A nanobody on the DUF1653 domain protein, one mutant at a time

Let's open on a tyrosine. It sits in a loop of the target, the DUF1653 domain-containing protein from Saccharospirillum, and much of the binder's third loop gathers around it. Beside it lies an aspartate, and further along a pair of arginines, so the site offers grease, negative charge and positive charge in close quarters. Our binder is a nanobody, numbered straight along its chain. Structures and outcomes here are all computed, none measured: the effect of each substitution is inferred from how a structure prediction model scores the interface.

The target: MGVSVAVVKPGIYQHFKGPTYRVIGLSRHSETEAPLVVYQCLYGDFDLWVRPLESFESQAEWEGEIVERFKWIQPLSEADWLALGKALASDSFSDSSNSEV
The starting binder, our first parent sequence: QVQLQESGGGLVQAGGSLRLSCAASGNTISTYAMGWYRQAPGKEREFVAGIYRKDYTLYADSVKGRFTISRDNAKNTVYLQMNSLKPEDTAVYYCAVILGNGPPENPDDFYWGQGTQVTVSS

Predicted complex (target, then binder):
């Protein structure tokens, strides 16, 4: 029996309720080794978050249909990667003066 | 509570232009994420364009170069200028605003407008 390797394609994703996110890829929790998807909210303070892979890949019931919880829309552009790099270089999550889109 | 009202939709020939407006009331939207989405019959509602703080913009690849999102904070209004329209742009267009922070499963501060129909004839 083969072993599946979890893969999360970087990109702009749309949650089934509407909001969009920059998804960077996978990481692992250093204590539990659980796979976590790293993403940035394209709203609010543009915070970076992590989410369990199983939850990220799960389906949802929406308006009587089974839909993808997060749908890949398009790859991250050069501008998206630049904004993520600036966000990762910031020393504060909620510092609006240093947040990059 | 914020209320969103879209306007500016209609029937246009392929290659034509329309400008959609989304007026907000009940809250100031100047620093929040605003977006335009569209839903064609039988399809899921899809992201079209977003405008964010510092007026950063993001476009779906399918509309880049043809559509422009902008915001007039004095009028509490977001616009979508749609040029070089194609029949596949036919859809109901919705604006939305996200007033809060946090992960997507808590959408208490995510609001939709009523939608405006855009029909592009070939």
């Amino acid at each position: 029996m083969g072993v599946s390797v979890a893969v999360v394609k970087p990109g702009i994703y749309q949650h089934f309720k509407g909001p969009t996110y920059r998804v960077i890829g996978l990481s692992r929790h250093s204590e539990t080794e659980a796979p976590l998807v790293v993403y940035q909210c394209l709203y609010g303070d543009f915070d970076l978050w992590v989410r369990p892979l199983e939850s990220f890949e799960s389906q949802a019931e929406w308006e009587g249909e089974i839909v993808e919880r997060f749908k890949w829309i398009q790859p991250l552009s050069e501008a998206d990667w630049l904004a993520l790099g600036k966000a990762l270089a910031s020393d504060s999550f909620s510092d609006s003066s240093n947040s990059e889109v | 509570q914020v209320q969103l009202q879209e306007s500016g939709g209609g029937l246009v020939q392929a290659g034509g232009s329309l400008r959609l407006s989304c007026a907000a009331s009940g809250n100031t939207i100047s620093t929040y994420a605003m977006g335009w989405y569209r839903q064609a019959p039988g399809k899921e509602r899809e992201f079209v364009a977003g405008i964010y703080r510092k007026d950063y913009t993001l476009y779906a690849d399918s509309v880049k170069g043809r559509f422009t999102i902008s915001r007039d904070n004095a009028k509490n209004t977001v616009y979508l200028q749609m040029n070089s329209l194609k029949p596949e742009d036919t859809a109901v267009y919705y604006c939305a605003v996200i007033l809060g922070n946090g992960p997507p499963e808590n959408p208490d501060d995510f609001y939709w407008g009523q939608g405006t129909q855009v029909t592009v004839s070939s």

That tyrosine is target Tyr43, the aspartate is Asp45, and the arginines are Arg51 and Arg69. At each mutant, try guessing before I tell you.

Mutant 1. We start with three substitutions: Tyr52 to Arg in CDR2, and Ile98 to Leu and Pro103 to Val in CDR3. In the parent sequence, Tyr52 packs against target Leu42 and Phe46, Ile98 against Pro19 and Tyr43, and Pro103 against Trp49. In this triple variant, the binder's predicted hold on the target is far weaker. The model can't place the mutant with confidence, so there are no new contacts to read. One plausible factor is the charge that Arg52 brings to a greasy patch.

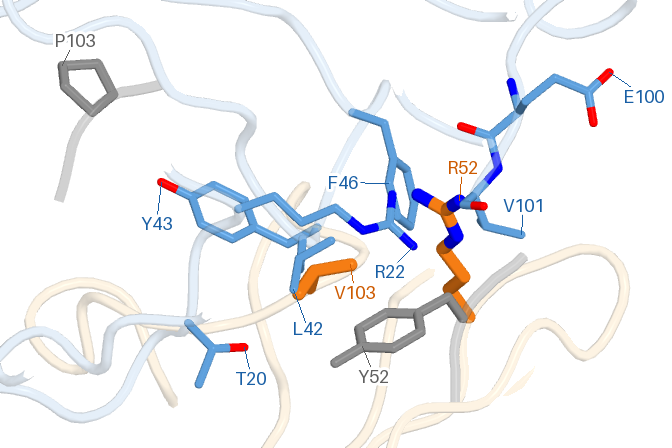
Tyr52 to Arg and Pro103 to Val, laid onto the earlier design's pose, near target Leu42, Tyr43 and Phe46; the old side chains are gray, the new ones orange and the target's residues blue. Dashes in these pictures mark polar contacts in a single prediction; some don't hold up in repeat predictions, and the text doesn't count them.

Mutant 2. The parent sequence stands. Now Tyr56 to Phe and Leu58 to Phe in CDR2, with Gly102 to Ser in CDR3. Tyr56 hydrogen-bonds to target Arg22 and packs on Val101, Leu58 packs on Ile12, and Gly102 makes a backbone hydrogen bond to Tyr43. The complex formed by the target and this mutant is predicted to be much looser than with the parent sequence. Again the modelled pose is too uncertain to interpret. Phe56 has no hydroxyl to offer Arg22, which may be part of the loss.

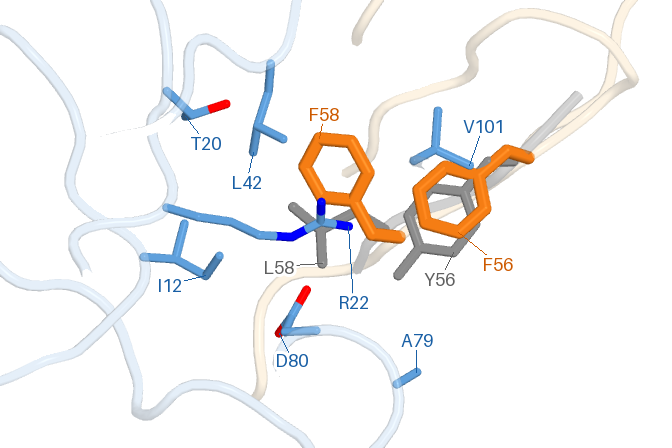
Leu58 to Phe and Tyr56 to Phe, laid onto the earlier design's pose, near target Ile12, Arg22 and Val101.

Mutant 3. Same parent sequence, three CDR2 substitutions: Arg53 to Gly, Leu58 to Met and Tyr59 to Phe. Arg53 forms a salt bridge with target Asp45 and packs on Asp45 and Phe46. Leu58 covers Ile12, and the backbone of Tyr59 hydrogen-bonds to Gln74. I'd call this trio a loser for binding the target, by a plain predicted margin. No trustworthy arrangement emerges. Glycine cannot replace the charge that Arg53 held against Asp45, a likely contributor.

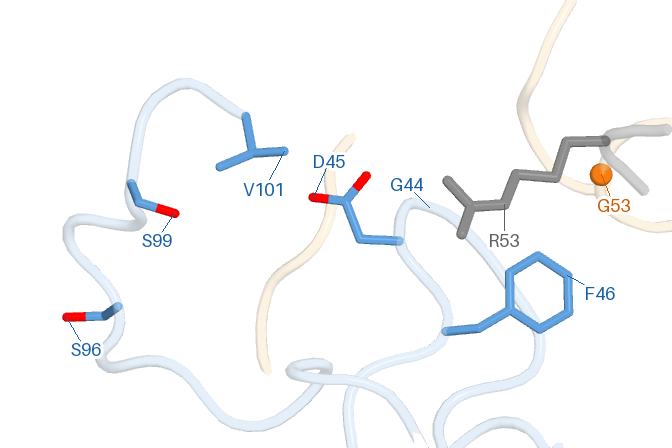
Arg53 to Gly near target Gly44, Asp45 and Phe46.

Mutant 4. Arg53 comes up again, this time to Asn, alongside Pro104 to Lys in CDR3. Arg53 still has its salt bridge to target Asp45 in the parent sequence, while Pro104 packs on Tyr21 and Phe70. In the double variant, the binder's predicted hold is far weaker. The mutant's contacts can't be read with any confidence. Asn is polar but uncharged, so the pairing with Asp45 probably goes, though Lys104 may share the blame.

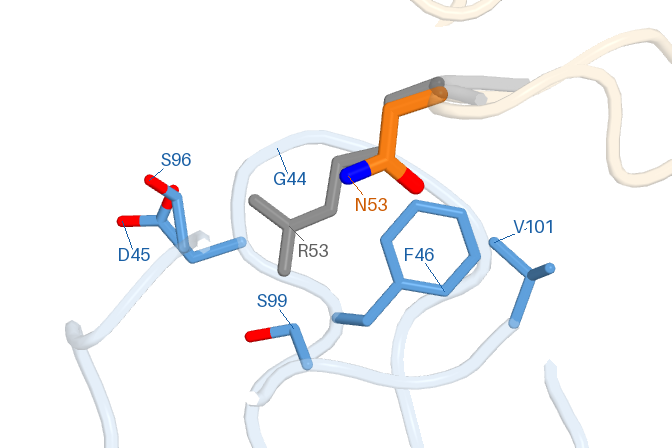
Arg53 to Asn, laid onto the earlier design's pose, near target Gly44, Asp45 and Phe46.

Mutant 5. Still from the starting binder: Thr57 to Ile in CDR2, with Glu105 to Asp and Pro107 to Leu in CDR3. Glu105 makes salt bridges to target Arg51 and Arg69; Thr57 and Pro107 have no steady contact. The complex with this mutant is predicted to be much tighter than with the parent sequence. Asp105 keeps both salt bridges and adds a hydrogen bond to His15 and a backbone one to Lys17. Leu107 now packs on Tyr43, while Ile57 still touches nothing steadily. The shorter acid may simply fit better here, but the three changes arrive together. This mutant becomes the parent sequence.

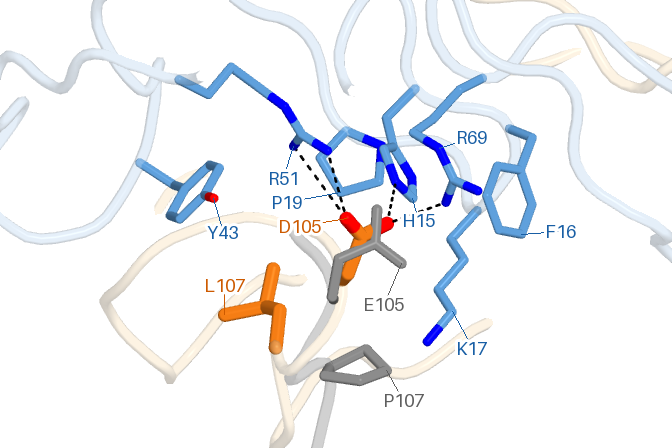
Glu105 to Asp and Pro107 to Leu near target His15, Lys17, Tyr43, Arg51 and Arg69.

Mutant 6. From the new parent, two neighbors in CDR2: Tyr52 to Phe and Arg53 to Leu. Tyr52 now hydrogen-bonds to target Thr20 as well as packing on Leu42 and Phe46. Arg53 bridges to Asp45, packs on Phe46, and its side chain hydrogen-bonds to the backbone of Gly44. I'd call this pair a loser for binding the target, and a heavy one by prediction. The whole pose shifts. Phe52 packs on Gly18, Pro19, Thr20 and Leu42; Leu53 packs on Leu42 and Phe46. There is plenty of grease, but Asp45 has lost its charged partner at 53, which likely matters.

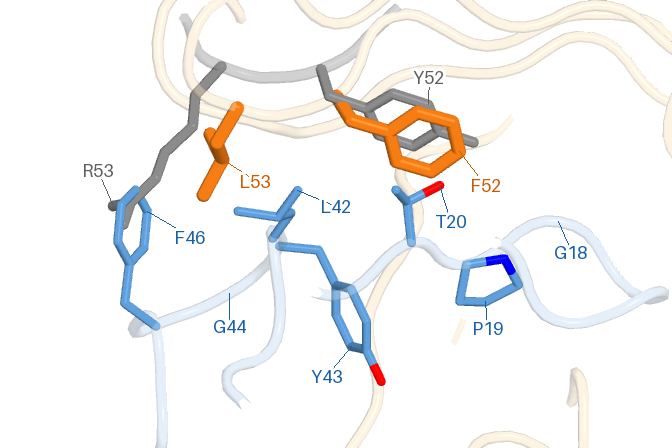
Tyr52 to Phe and Arg53 to Leu, with the old binder laid onto the new pose, near target Thr20, Leu42, Gly44 and Phe46.

Mutant 7. The mutant 5 sequence remains the parent. In CDR3 we take Ile98 to Trp and Asn101 to Ser. Ile98 packs on target Pro19 and Tyr43; Asn101 packs on Gly44 and Asp45 and hydrogen-bonds to Asp45, both side chain and backbone. In this variant, the binder's hold is predicted to be far weaker. Trp98 keeps both of its neighbors, but Ser101 only grazes Tyr43 and Gly44. The missing bonds to Asp45 are the likelier culprit.

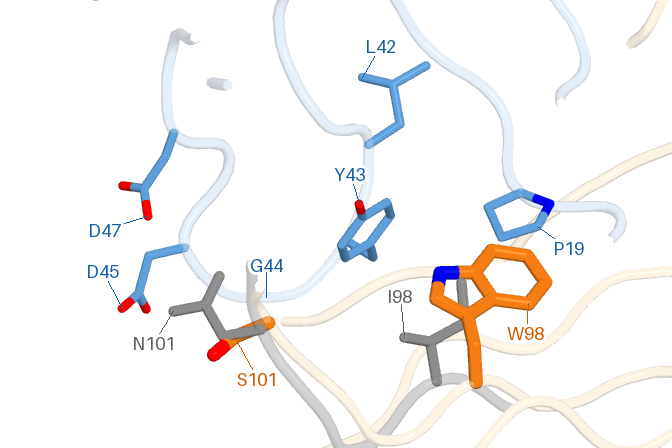
Asn101 to Ser and Ile98 to Trp near target Pro19, Tyr43, Gly44 and Asp45.

Mutant 8. Two more in CDR3: Gly100 to Pro and Leu107 to Glu. Gly100 makes only glancing contact with target Tyr43 and Gly44, while Leu107 packs on Tyr43. The complex with this mutant is expected to be much looser than with the parent sequence. Its pose is unreliable, so the contacts can't explain the drop. A charged Glu in place of a greasy Leu beside Tyr43 is one possible reason.

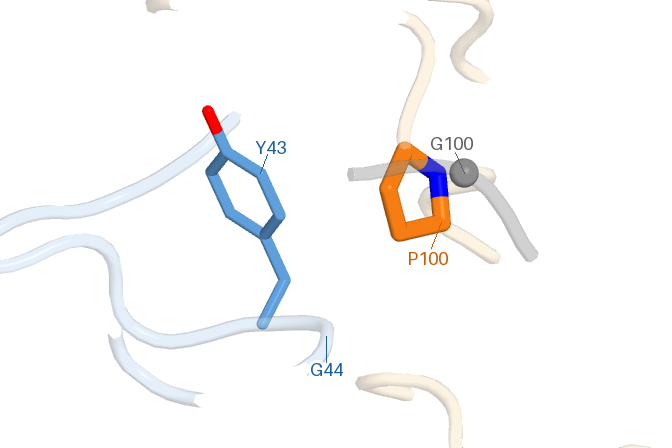
Gly100 to Pro near target Tyr43 and Gly44.

Mutant 9. Same parent, three substitutions: Tyr52 to Arg, Arg53 to Asp and Asp105 to Gly. Tyr52 meets target Thr20, Leu42 and Phe46; Arg53 pairs with Asp45; Asp105 pairs with Arg51 and Arg69 and also bonds to His15 and Lys17. I'd call the combination a loser for binding the target, with a large predicted drop. Nothing in the modelled interface is settled enough to describe. On charge alone, Asp53 would put acid near acid, and Gly105 would leave two arginines without their partner.

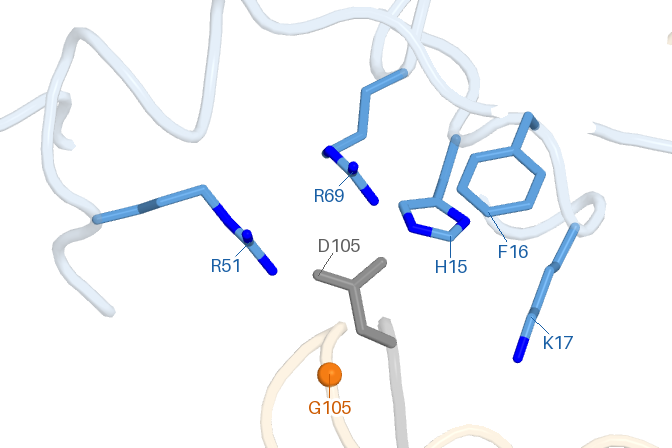
Asp105 to Gly near target His15, Lys17, Arg51 and Arg69.

Mutant 10. Now Leu58 to Gly, Ile98 to Tyr and Pro104 to Leu. Leu58 packs on target Ile12, Ile98 on Pro19 and Tyr43, and Pro104 on His15, Tyr21, Tyr39 and Phe70. In the triple variant, the binder's predicted hold is far weaker. The model commits to no clear pose. Gly58 has no side chain to cover Ile12, which may contribute.

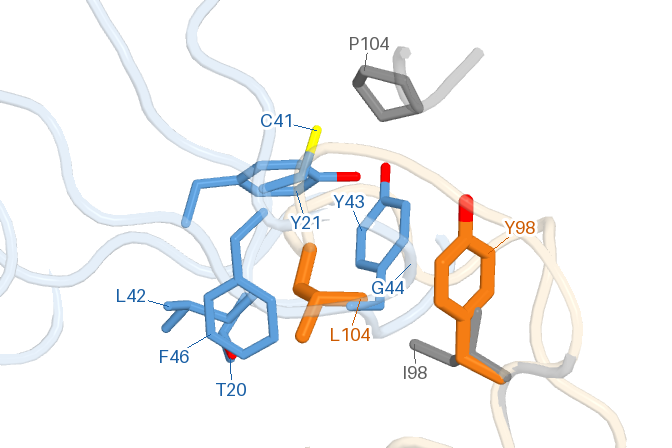
Pro104 to Leu and Ile98 to Tyr, laid onto the earlier design's pose, near target Tyr21, Leu42 and Tyr43.

Mutant 11. Two small-looking changes: Ala33 to Leu in CDR1 and Ile98 to Leu in CDR3. Ala33 packs on target Tyr43, and Ile98 on Pro19 and Tyr43. The complex with this mutant is likely much looser than with the parent sequence, the model says. Leu33 loses its steady contact, and Leu98 keeps Tyr43 but drops Pro19, although Leu107 picks Pro19 up. Leu33 may be too bulky for the spot Ala33 fills.

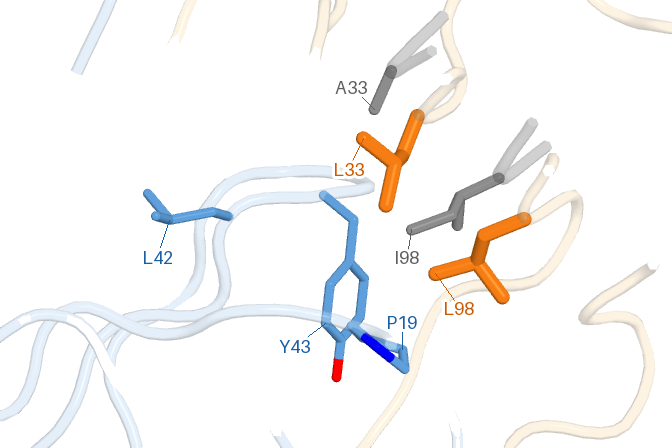
Ile98 to Leu and Ala33 to Leu near target Pro19, Leu42 and Tyr43.

Mutant 12. Back in CDR3, Gly102 to Asn and Leu107 to Tyr. Gly102 makes its backbone hydrogen bond to target Tyr43, and Leu107 packs on that same residue. I'd call this pair a loser for binding the target, again by a large predicted margin. Yet Asn102 keeps the backbone bond, and Tyr107 packs on His15, Lys17 and Pro19 and hydrogen-bonds to Tyr21. It does leave Tyr43, and binder Tyr56 loses a bond to Asp80. These contacts don't account for so large a fall.

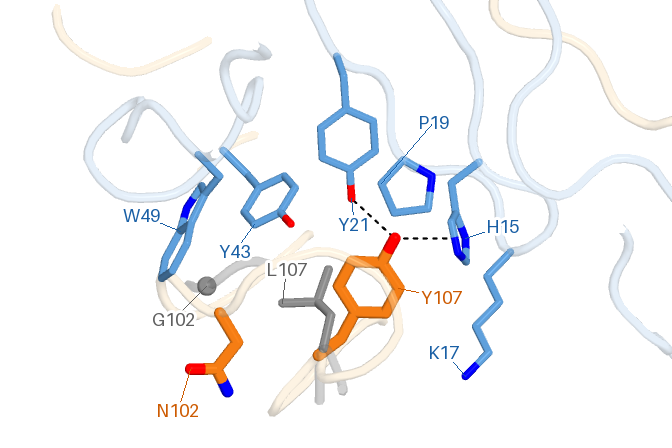
Leu107 to Tyr and Gly102 to Asn near target His15, Pro19, Tyr21 and Tyr43.

Mutant 13. Arg53 to Val, Gly102 to Trp, and Asp105 back to Glu. Those positions hold the salt bridge to target Asp45, the backbone bond to Tyr43, and the salt bridges to Arg51 and Arg69. In this variant, the binder's hold is predicted to be far weaker. There is no dependable pose to inspect. Val53 cannot pair with Asp45, a probable cost, but the return to Glu105 can't be judged separately.

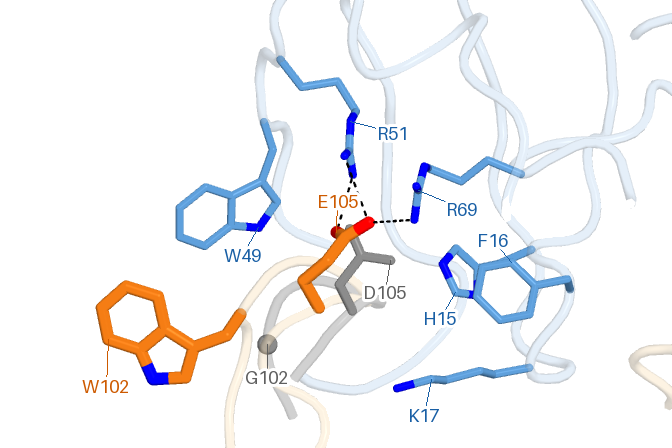
Asp105 to Glu and Gly102 to Trp near target Lys17, Trp49, Arg51 and Arg69.

Mutant 14. Still the mutant 5 parent, now with Asn101 to Arg and Phe110 to Leu in CDR3. Asn101 packs on target Gly44 and Asp45 and hydrogen-bonds to Asp45; Phe110 packs on Gly18 and Pro19. The complex with this mutant is predicted to be tighter than with the parent sequence, a plain gain. Arg101 forms a salt bridge with Asp45, Leu110 packs on Lys17 and Pro19, and binder Trp112 now packs on Gly18. The new opposite-charge pairing likely helps, though Leu110 could share the credit. This is our next parent sequence.

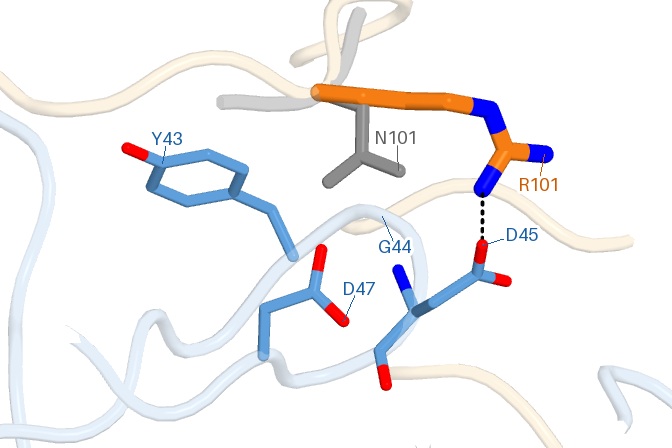
Asn101 to Arg near target Tyr43, Gly44 and Asp45.

Mutant 15. From that parent: Tyr56 to Val, Leu58 to Phe and Pro104 to Leu. Tyr56 hydrogen-bonds to target Arg22 and Asp80, Leu58 packs on Ile12, and Pro104 on His15, Tyr21, Tyr39 and Phe70. I'd call the trio a loser for binding the target, with a large predicted loss. The modelled contacts are too doubtful to use. Val56 can't make the side-chain hydrogen bonds Tyr56 made, a likely part of it.

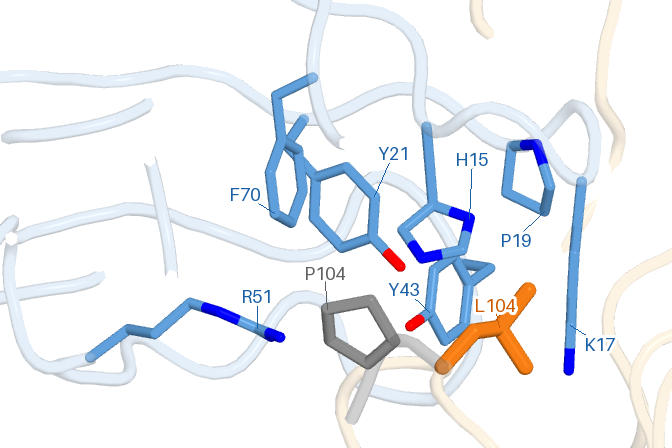
Pro104 to Leu near target His15, Tyr21 and Phe70.

Mutant 16. Two in CDR2: Lys54 to Trp, where the lysine has no steady contact, and Leu58 to Ile, where the leucine packs on target Ile12. In the double variant, the binder's predicted hold is weaker, plainly but not drastically. Trp54 still finds no steady contact. Ile58 packs on Leu42 and gives up Ile12, which may be the cost, even though binder Tyr37 and Phe47 gain packing on Gln14 and Ile73.

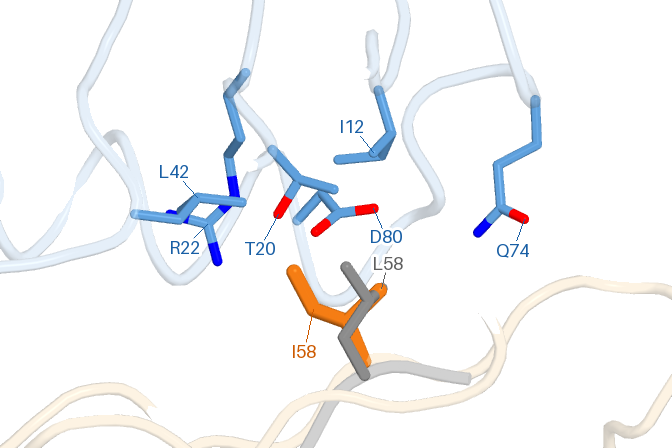
Leu58 to Ile near target Ile12, Leu42 and Gln74.

Mutant 17. Ala33 to Gly, Arg53 to Pro and Asp105 to Thr. Ala33 packs on target Tyr43, Arg53 bridges to Asp45, and Asp105 bridges to Arg51 and Arg69. The complex with this mutant is predicted to be much looser than with the parent sequence. Gly33 makes no steady contact, Pro53 just brushes Phe46, and Thr105 just brushes Arg51. Binder Glu44 gains a salt bridge to Lys71, but the charges lost at 53 and 105 probably outweigh it.

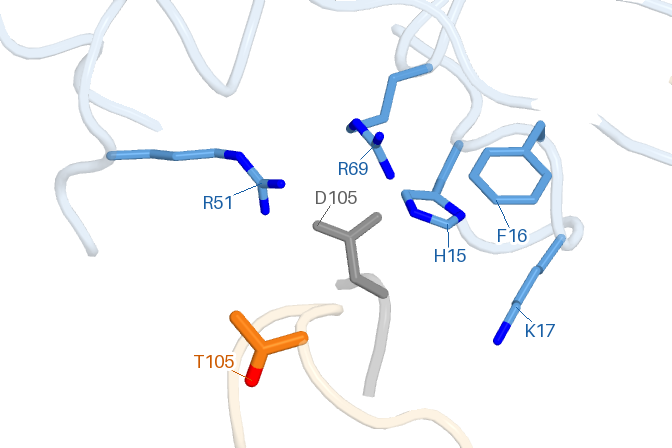
Asp105 to Thr near target His15, Lys17, Arg51 and Arg69.

Mutant 18. Lys54 to Leu, Gly102 to Pro and Pro104 to Gly. Lys54 has no steady contact, Gly102 holds its backbone bond to target Tyr43, and Pro104 packs on His15, Tyr21, Tyr39 and Phe70. I'd call this set a loser for binding the target, by a wide predicted margin. The model offers no firm pose. Gly104 has no side chain to pack on that cluster, one reasonable suspect.

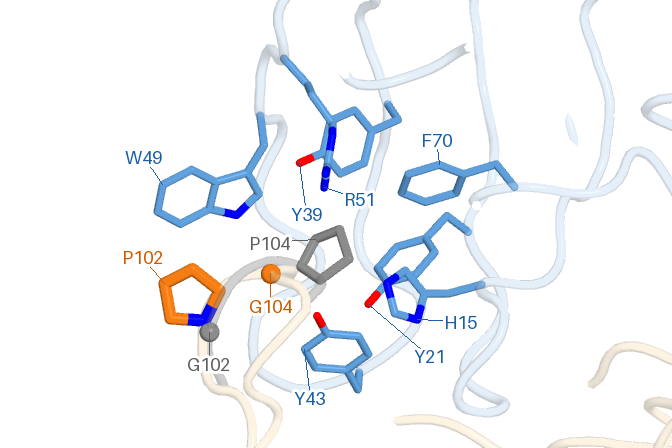
Pro104 to Gly and Gly102 to Pro near target His15, Tyr21, Tyr39 and Phe70.

Mutant 19. Leu58 to His, Gly102 to Tyr and Pro104 to Leu, replacing the contacts to target Ile12, Tyr43 and the His15 cluster. In this variant, the binder's predicted hold is far weaker. Once more, the new contacts can't be resolved. Polar His58 may suit Ile12 poorly, but nothing separates the three changes.

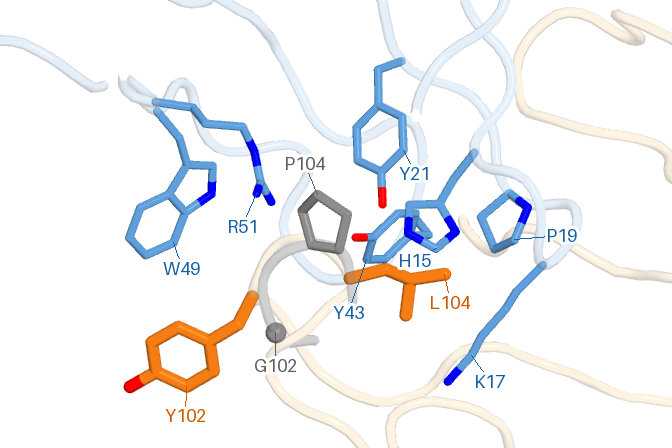
Pro104 to Leu and Gly102 to Tyr near target His15, Tyr21, Tyr43 and Trp49.

So the parent sequence from mutant 14 is the overall best, predicted to bind far more tightly than the starting binder. It carries Ile57, Arg101, Asp105, Leu107 and Leu110.

The final binder: QVQLQESGGGLVQAGGSLRLSCAASGNTISTYAMGWYRQAPGKEREFVAGIYRKDYILYADSVKGRFTISRDNAKNTVYLQMNSLKPEDTAVYYCAVILGRGPPDNLDDLYWGQGTQVTVSS

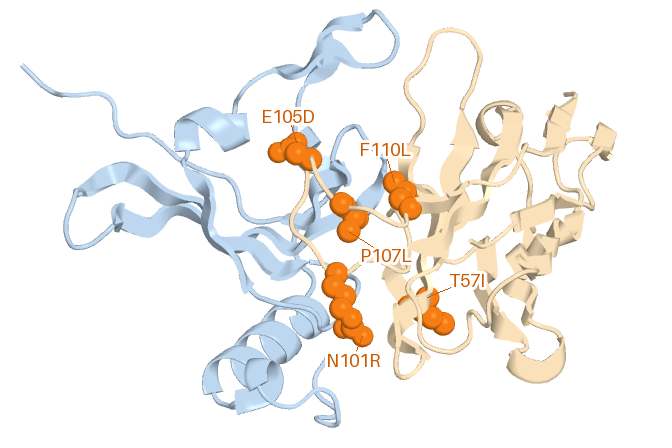
The whole final complex, with the target pale blue, the binder pale orange, and the side chains that differ from the start shown as orange spheres.

What does this target want from a binder? Every mutant combined substitutions, so these lessons are leanings. The predictions favor positive charge facing target Asp45: Arg53 was never replaced without a loss, and Arg101 arrived with a gain. They favor an acid at 105 for Arg51 and Arg69, with Asp in the best design and Gly and Thr only in losing ones. Around Tyr43 they favor modest, greasy side chains: Ala33, Ile98 and Leu107. They favor keeping Leu58 on Ile12, Pro104 on its aromatic cluster, Gly102 as it is, and tyrosines at 52 and 56, which both pack and hydrogen-bond. What to avoid is stripping charge from 53 or 105, or putting charge into the greasy contacts at 52, 104 and 107. And extra grease is no substitute for a lost salt bridge, as Leu53 suggests.